# Reading a nanobody interface with a PTS EIIB domain

The target is a PTS EIIB type-4 domain-containing protein from the Terrabacteria group.

Target sequence: MIIQIRVDDRLIHGQIAVVWSKHFATNHLVVANDQAAKNEVQQMTLKMATPNGVKVLIRSVDDAIKVFNNPKSETVKMFVLTNSIQDALKIATNCKVESINVANVGRFEAASEKKQLNADVGCTPKELEALKEIAKLDMETIHWVIPTNPKISVKKLLENN

Starting nanobody, numbered sequentially along the chain: QVQLQESGGGLVQPGGSLRLSCAASGFTISEYPMTWVRQAPGEGREWVSSIGISSGWAYYADSVKGRFTIARDNVKNTLYLLMDSLKSDDTAVYYCARKGKSPRKEFSWGQGTQVTVSS

Backbone model:
């Protein structure tokens, strides 16, 4: 069962994995990312950034969806990381997901086509369309960088633009 | 009450085409993600395709990409699966489904329509 999909440009970094694995009381992280699934150096880096006692699975988006839809996965609490709003939308459309958290996105790309929704979230037109689609889903859709920060709904984030 | 009624299945030769329909009642299909799954004899249900609340967001299993198209007619409240270049491995009962209201709720399913691909 997917407790949350977190959209974060850096996937696993700093103390974020520690903080959120403890917050959700899970030791199962899944990185759903096509580039990471093909890049052994990036996989090693992501595994090194993962807290001790936490299992990390790194898969392409399509292979991750197969894992999430396997009946054996229903009893496993999973925290899912992706760096793409579109990929988060794809997973949430095709899998049972309790929450989507669009935490950090759009900080590393050219700004000319991006609309900055707040300090942490900037969207191209296609990313904005995907975010609007996420907001229509019948599940929790939030912007929540760390647990001590304010939790903002994606709907409110979009309305304040 | 949510009801889904599939139709349009049948016997077809390899390389042939079919259009499956899923008539929905008791809800508006433009408000939910919709899904096609299939079940071959002796197998579990296999995800085939999904369409988002907005029709511009469609997804396909690798086994059907480029051959199948999911579409929705909001006026008729009907979901479609357009199937081209059919293969024997596509033989199955096809079900349409609506994603549940809660993240943990199971999908609402129709009764299914049989597709048989045989020479």
């Amino acid at each position: 069962m997917i407790i949350q999909i977190r959209v974060d440009d850096r996937l696993i970094h700093g103390q974020i994995a520690v903080v959120w694995s403890k917050h959700f009381a899970t030791n199962h992280l899944v990185v759903a990312n096509d580039q990471a699934a093909k890049n052994e150096v990036q996989q090693m880096t992501l595994k090194m950034a993962t807290p001790n006692g936490v299992k990390v699975l790194i898969r392409s988006v399509d292979d991750a969806i197969k894992v999430f839809n396997n009946p054996k996965s229903e009893t496993v609490k999973m925290f899912v990381l992706t760096n793409s709003i579109q990929d988060a939308l794809k997973i949430a459309t095709n899998c049972k997901v309790e929450s989507i958290n669009v935490a950090n996105v759009g900080r590393f790309e050219a700004a000319s086509e991006k609309k900055q929704l707040n300090a942490d979230v900037g969207c191209t037109p296609k990313e904005l369309e995907a975010l609007k689609e996420i907001a229509k889903l019948d599940m929790e859709t939030i912007h929540w960088v760390i647990p001590t920060n304010p939790k903002i709904s994606v709907k409110k984030l979009l309305e304040n633009n | 009450q949510v009801q889904l009624q599939e139709s349009g299945g049948g016997l077809v030769q390899p390389g042939g085409s079919l259009r499956l329909s899923c008539a929905a009642s008791g809800f508006t299909i433009s408000e939910y993600p919709m899904t096609w799954v299939r079940q071959a004899p002796g197998e579990g249900r296999e995800w085939v395709s999904s369409i988002g609340i907005s029709s511009g967001w469609a997804y396909y299993a690798d086994s059907v990409k480029g051959r199948f198209t999911i579409a929705r007619d909001n006026v008729k409240n009907t979901l479609y699966l357009l199937m081209d270049s059919l293969k024997s491995d596509d033989t199955a009962v096809y079900y349409c489904a609506r994603k549940g209201k809660s993240p943990r709720k199971e999908f609402s399913w129709g009764q299914g329509t049989q597709v048989t691909v045989s020479s």

All structures and mutation effects here are computed predictions, not measurements.

## The target's helices and neighboring loops

What is the expected effect of the binder mutations S50→Q + K99→S?

Result: Binding is expected to diminish greatly. In the parent sequence, S50 in CDR2 hydrogen-bonds to target N94, and K99 in CDR3 to the backbone of target A92 and C95. The candidate has no reliable bound arrangement. Glutamine may be too long and serine too short to keep these bonds.

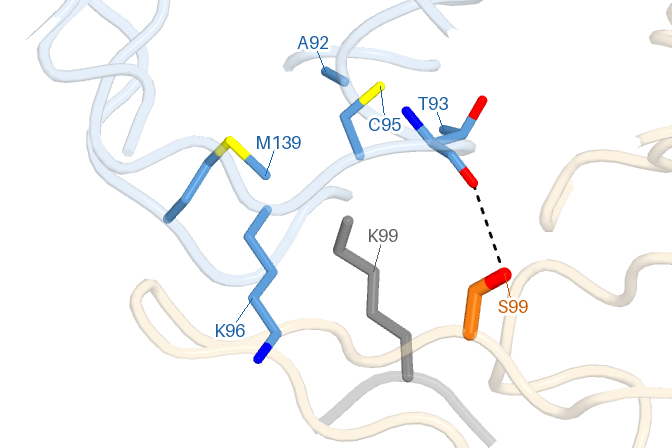
K99→S near target A92, C95 and K96, with the old side chain gray, the new one orange and target residues blue. Here and below, any dashes link polar atoms that lie close in one sampled model; the description keeps to bonds found in a majority of the models.

Is I53→Y + W57→I likely to strengthen binding?

Result: No, it is predicted to weaken it sharply. Binder I53 rests against target K136 and bonds through its backbone to target E133, while W57 covers target Q86, L89, E129, A130 and E133. The candidate's placement is uncertain. Isoleucine may cover too little of this helical surface, or tyrosine may crowd its edge.

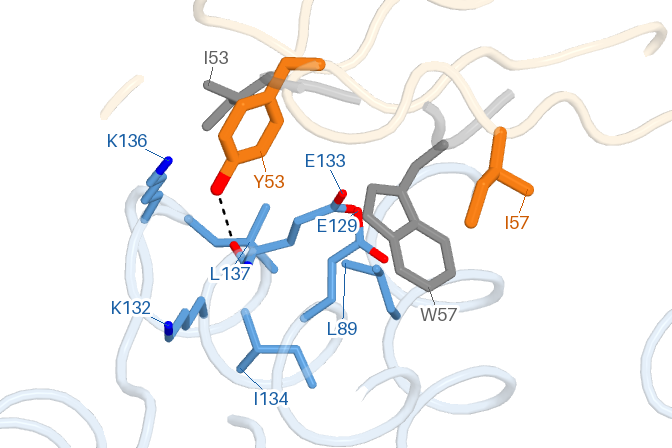
I53→Y + W57→I beside target L89, E129, E133, K136 and L137.

Is the A58→T + R104→Y candidate predicted to be the better binder?

Result: Yes, predicted better, and both mutations enter the parent sequence. Binder position 58 makes no consistent contact before or after. R104 only grazes target K96, and Y104 has no stable partner in this model, so the contacts do not explain the gain.

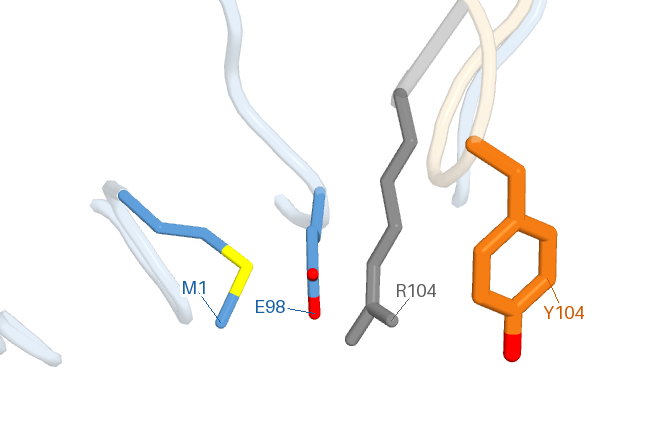
R104→Y with target M1 and E98.

What would you expect from W57→R + K105→W?

Result: Expect much weaker binding. Binder W57 lies across target L89, E129, A130 and E133, whereas K105 only brushes target K96. No convincing complex emerges. Losing the broad ring is a plausible cause, even with glutamates nearby to attract arginine, though the new tryptophan may also interfere.

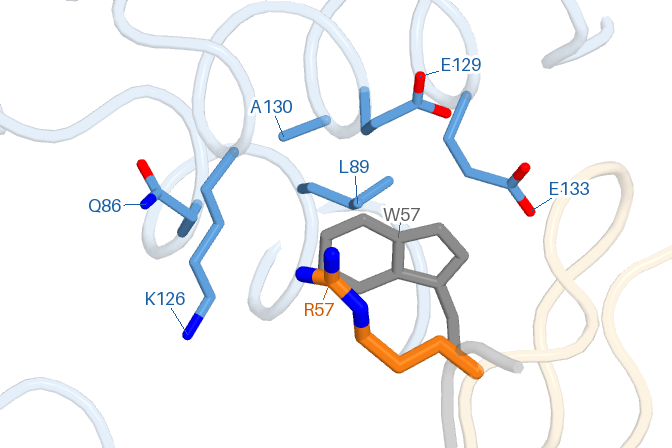
W57→R laid onto the parent's pose, near target L89, E129, A130 and E133.

## The target loops around K96 and D138

Does K101→R + F107→R retain less affinity than the parent sequence?

Result: No, predicted affinity is about the same, and the parent stays. Binder K101 leans on target D138, and F107 on target C95 and K96, but neither arginine finds a steady partner. Binder P103 also leaves target E98. Binder E106 loses both its salt bridge to target K96 and its proximity to the like-charged target E74, so reduced repulsion might offset some losses.

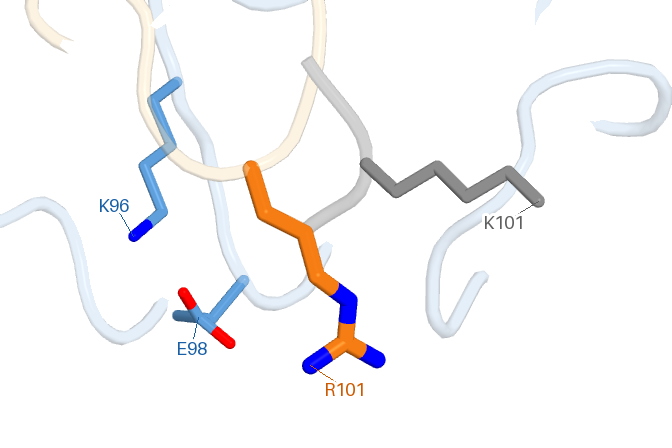
K101→R near target K96 and E98, with the old binder laid onto the new pose.

After S54→P + S102→K, does binding go down?

Result: Yes, predicted binding falls steeply. Binder S54 hydrogen-bonds to target E133 and K136, and S102 to the backbone of target V97. The candidate cannot be placed reliably. Proline lacks both a hydroxyl and a backbone NH, and lysine may be too long to sit so near the target's backbone.

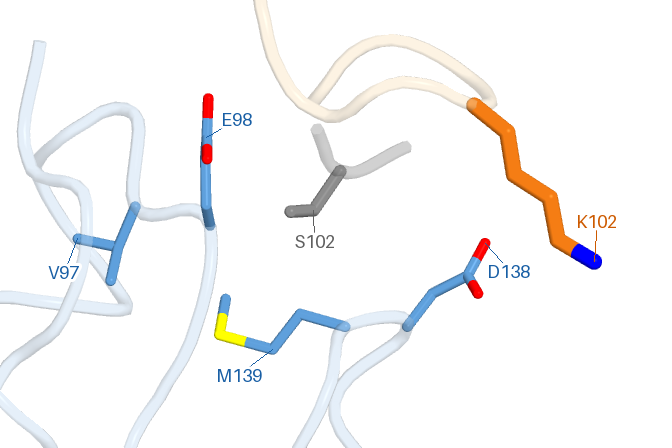
S102→K laid onto the parent's pose, among target V97, E98, D138 and M139.

What effect should we expect from G100→P + K101→T?

Result: Binding is expected to improve, and both mutations are carried forward. Binder G100 has no regular contact, but P100 settles against target K96, while T101 keeps only a trace of the contact with target D138. Binder P103 gains contacts with target M1, K96 and V97. Proline may stiffen CDR3 in a useful shape, although its effect is not isolated.

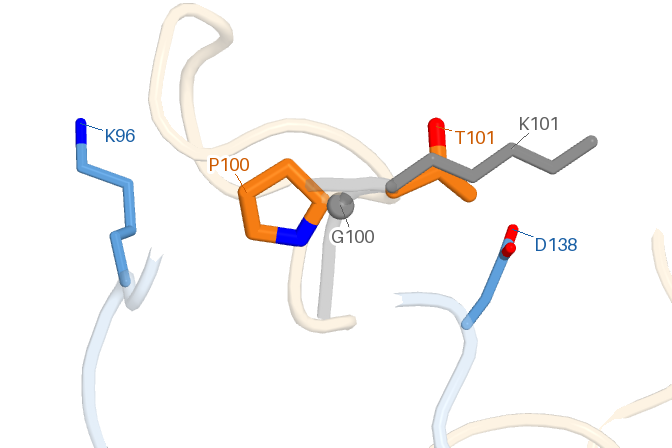
G100→P + K101→T with target K96 and D138.

## CDR2 along the helical face

Is S54→W + W57→R likely to strengthen binding?

Result: No, modelled binding is far weaker, with no dependable pose. The pair removes the binder hydroxyl beside target E133 and K136, along with the ring covering target L89 and A130. Tryptophan probably fits poorly in serine's small polar site, but either mutation could be responsible.

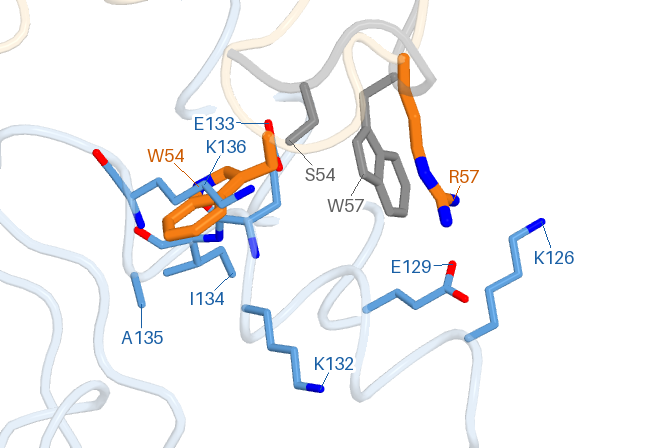
S54→W + W57→R laid onto the parent's pose, near target E129, E133 and K136.

Is S50→N + Y59→N predicted to make a better binder?

Result: No, predicted far worse. In the parent sequence, S50 bonds to target N94, and Y59 lies against target K90 and T93. The candidate's contacts are unresolved. Asparagine can hydrogen-bond, but it may supply neither serine's close fit nor tyrosine's broad surface.

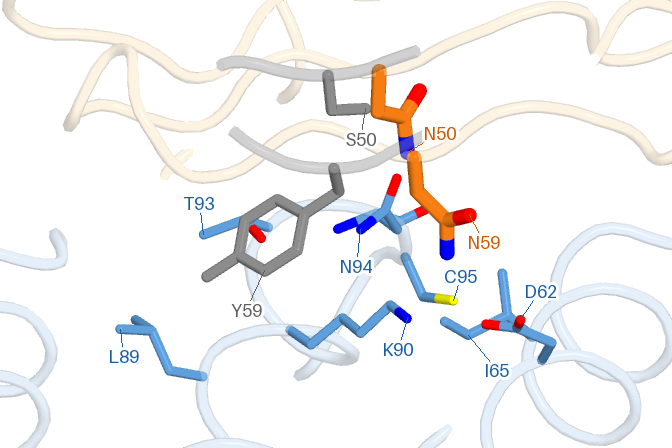
S50→N + Y59→N near target K90, T93 and N94.

What would you expect if I53→L + T101→K were applied?

Result: Expect stronger binding, and this candidate becomes the parent sequence. Binder L53 stays against target K136 and L137 but loses the backbone bond to target E133. The restored K101 reaches target D138 more fully than threonine does. Elsewhere, binder K99 gains packing against target C95, while binder W47 loses its packing against target N94. Lysine's charge may suit the aspartate, or leucine may fit better.

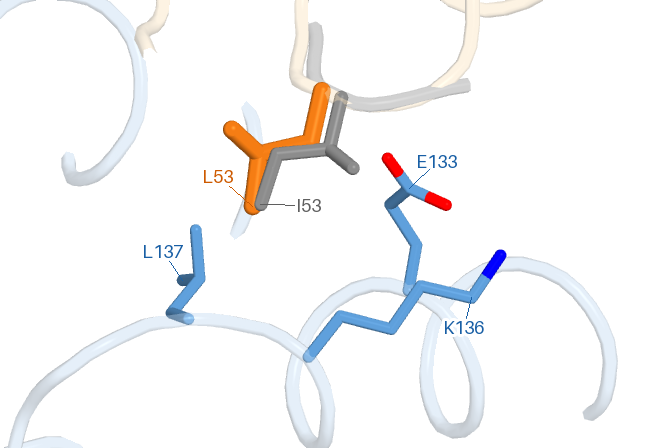
I53→L beside target E133, K136 and L137.

Does S50→N + Y59→T retain less affinity than the parent sequence?

Result: Yes, far less is predicted, and no trustworthy complex appears. Threonine probably cannot span target K90 and T93 as the tyrosine ring does, and asparagine may again disturb the bond to target N94.

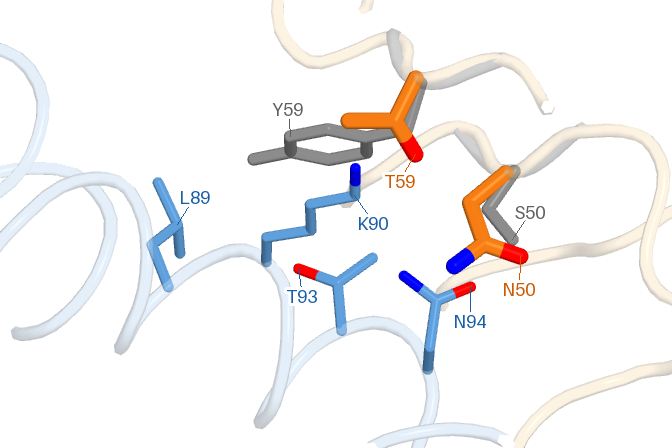
S50→N + Y59→T laid onto the parent's pose, with target L89, K90, T93 and N94.

## Around target E74, N94 and K96

Does binding drop after T35→K + E106→R?

Result: No, predicted binding stays about level, and the parent is kept. In CDR1, binder T35 skims target N94, and K35 skims target N69 as well. R106 only grazes target K96, giving up the salt bridge but also the repulsion from target E74, changes that may cancel. Binder W47 regains packing against target N94, while binder K99 loses it against target T93.

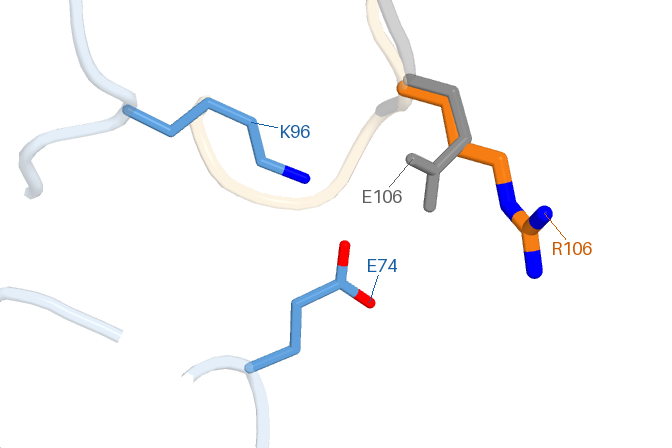
E106→R with target E74 and K96.

What is the expected effect of S50→K + E106→D?

Result: Binding is expected to diminish greatly, and the candidate has no clear placement. Lysine may overfill the space where serine bonds to target N94. Aspartate keeps the negative charge near target E74, yet may be too short to bridge to target K96.

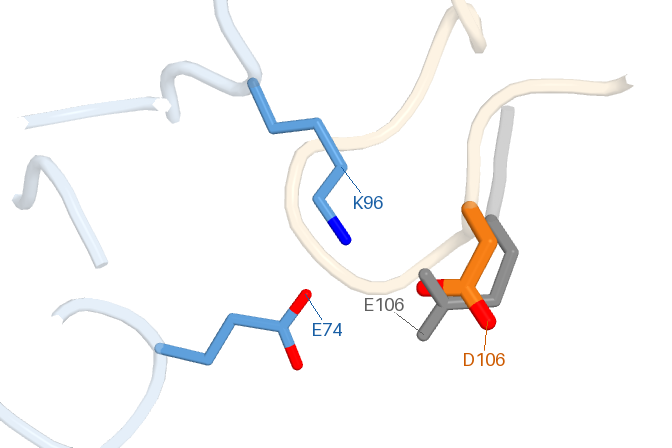
E106→D laid onto the parent's pose, with target E74 and K96.

Is S50→Q + W57→F likely to strengthen binding?

Result: No, it is predicted to weaken it severely, leaving the new contacts uncertain. Phenylalanine remains aromatic but offers less surface to target L89, E129, A130 and E133. Glutamine crowding target N94 could equally explain the loss.

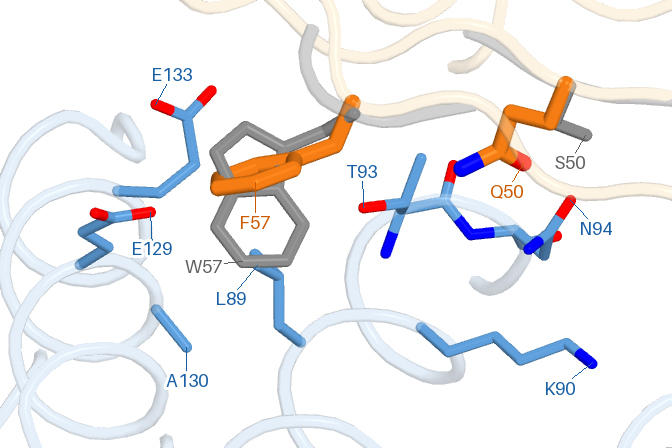
S50→Q + W57→F laid onto the parent's pose, near target L89, N94, A130 and E133.

Is the K101→V + E106→Y candidate predicted to be the better binder?

Result: No, predicted far worse. Binder position 101 trades target D138 for a glancing contact with target K96, and position 106 trades its salt bridge for a faint contact with target N69. Binder P103 leaves target V97, and Y104 loses the hydrogen bond and packing it has by now with target E98. Although binder L53 recovers the backbone bond to target E133, CDR3 seems to loosen broadly. The salt bridge alone is an unlikely explanation, since earlier candidates lose it without a predicted penalty.

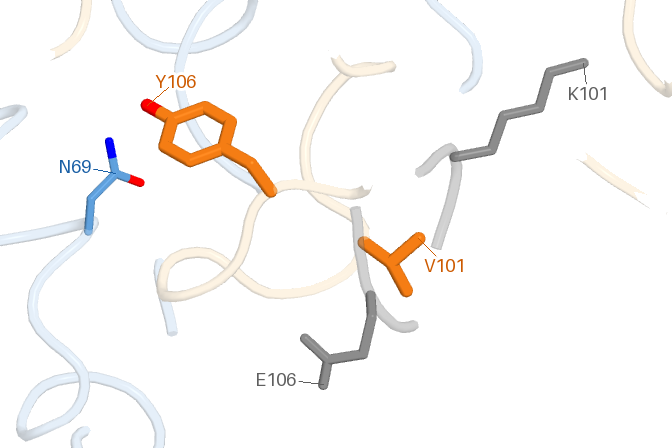
K101→V + E106→Y with target N69, the old binder laid onto the new pose.

## What this target wants

The best design comes from the I53→L + T101→K candidate. It differs from the start by I53→L + A58→T + G100→P + R104→Y and is predicted to bind far better, with a confidently modelled interface.

Final sequence: QVQLQESGGGLVQPGGSLRLSCAASGFTISEYPMTWVRQAPGEGREWVSSIGLSSGWTYYADSVKGRFTIARDNVKNTLYLLMDSLKSDDTAVYYCARKPKSPYKEFSWGQGTQVTVSS

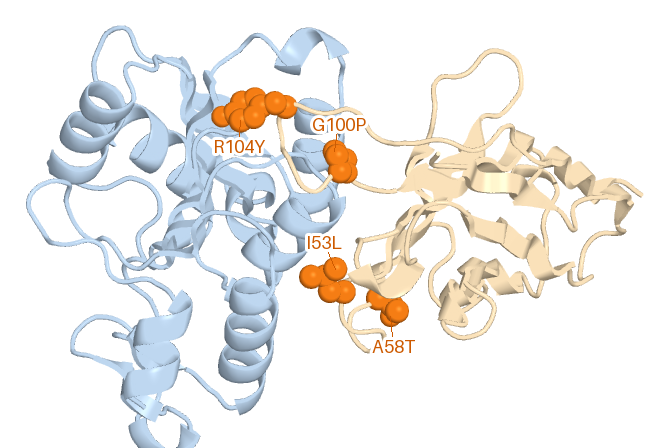
The whole final complex, with the target pale blue, the binder pale orange and side chains that differ from the start as orange spheres.

Against the helices, the predictions favor small hydrogen-bonding side chains in CDR2: S50 joins framework W47 at target N94, and S54 meets target E133 and K136. Around them they favor broad aromatics, W57 over target L89 and A130 and Y59 against target K90 and T93, with aliphatic L53 beside target L137.

In CDR3, they favor K99 at the target's backbone, P100 and P103 against the loop bearing target K96, and Y104 at target M1 and E98. Binder K101 suits target D138, although positions 101, 106 and 107 tolerate some substitutions.

The predictions argue against enlarging binder S50, replacing S54, shrinking or removing the rings of W57 and Y59, and combining V101 with Y106. Because the mutations come in pairs, these warnings rest on combinations, with the most repeated evidence at S50 and W57.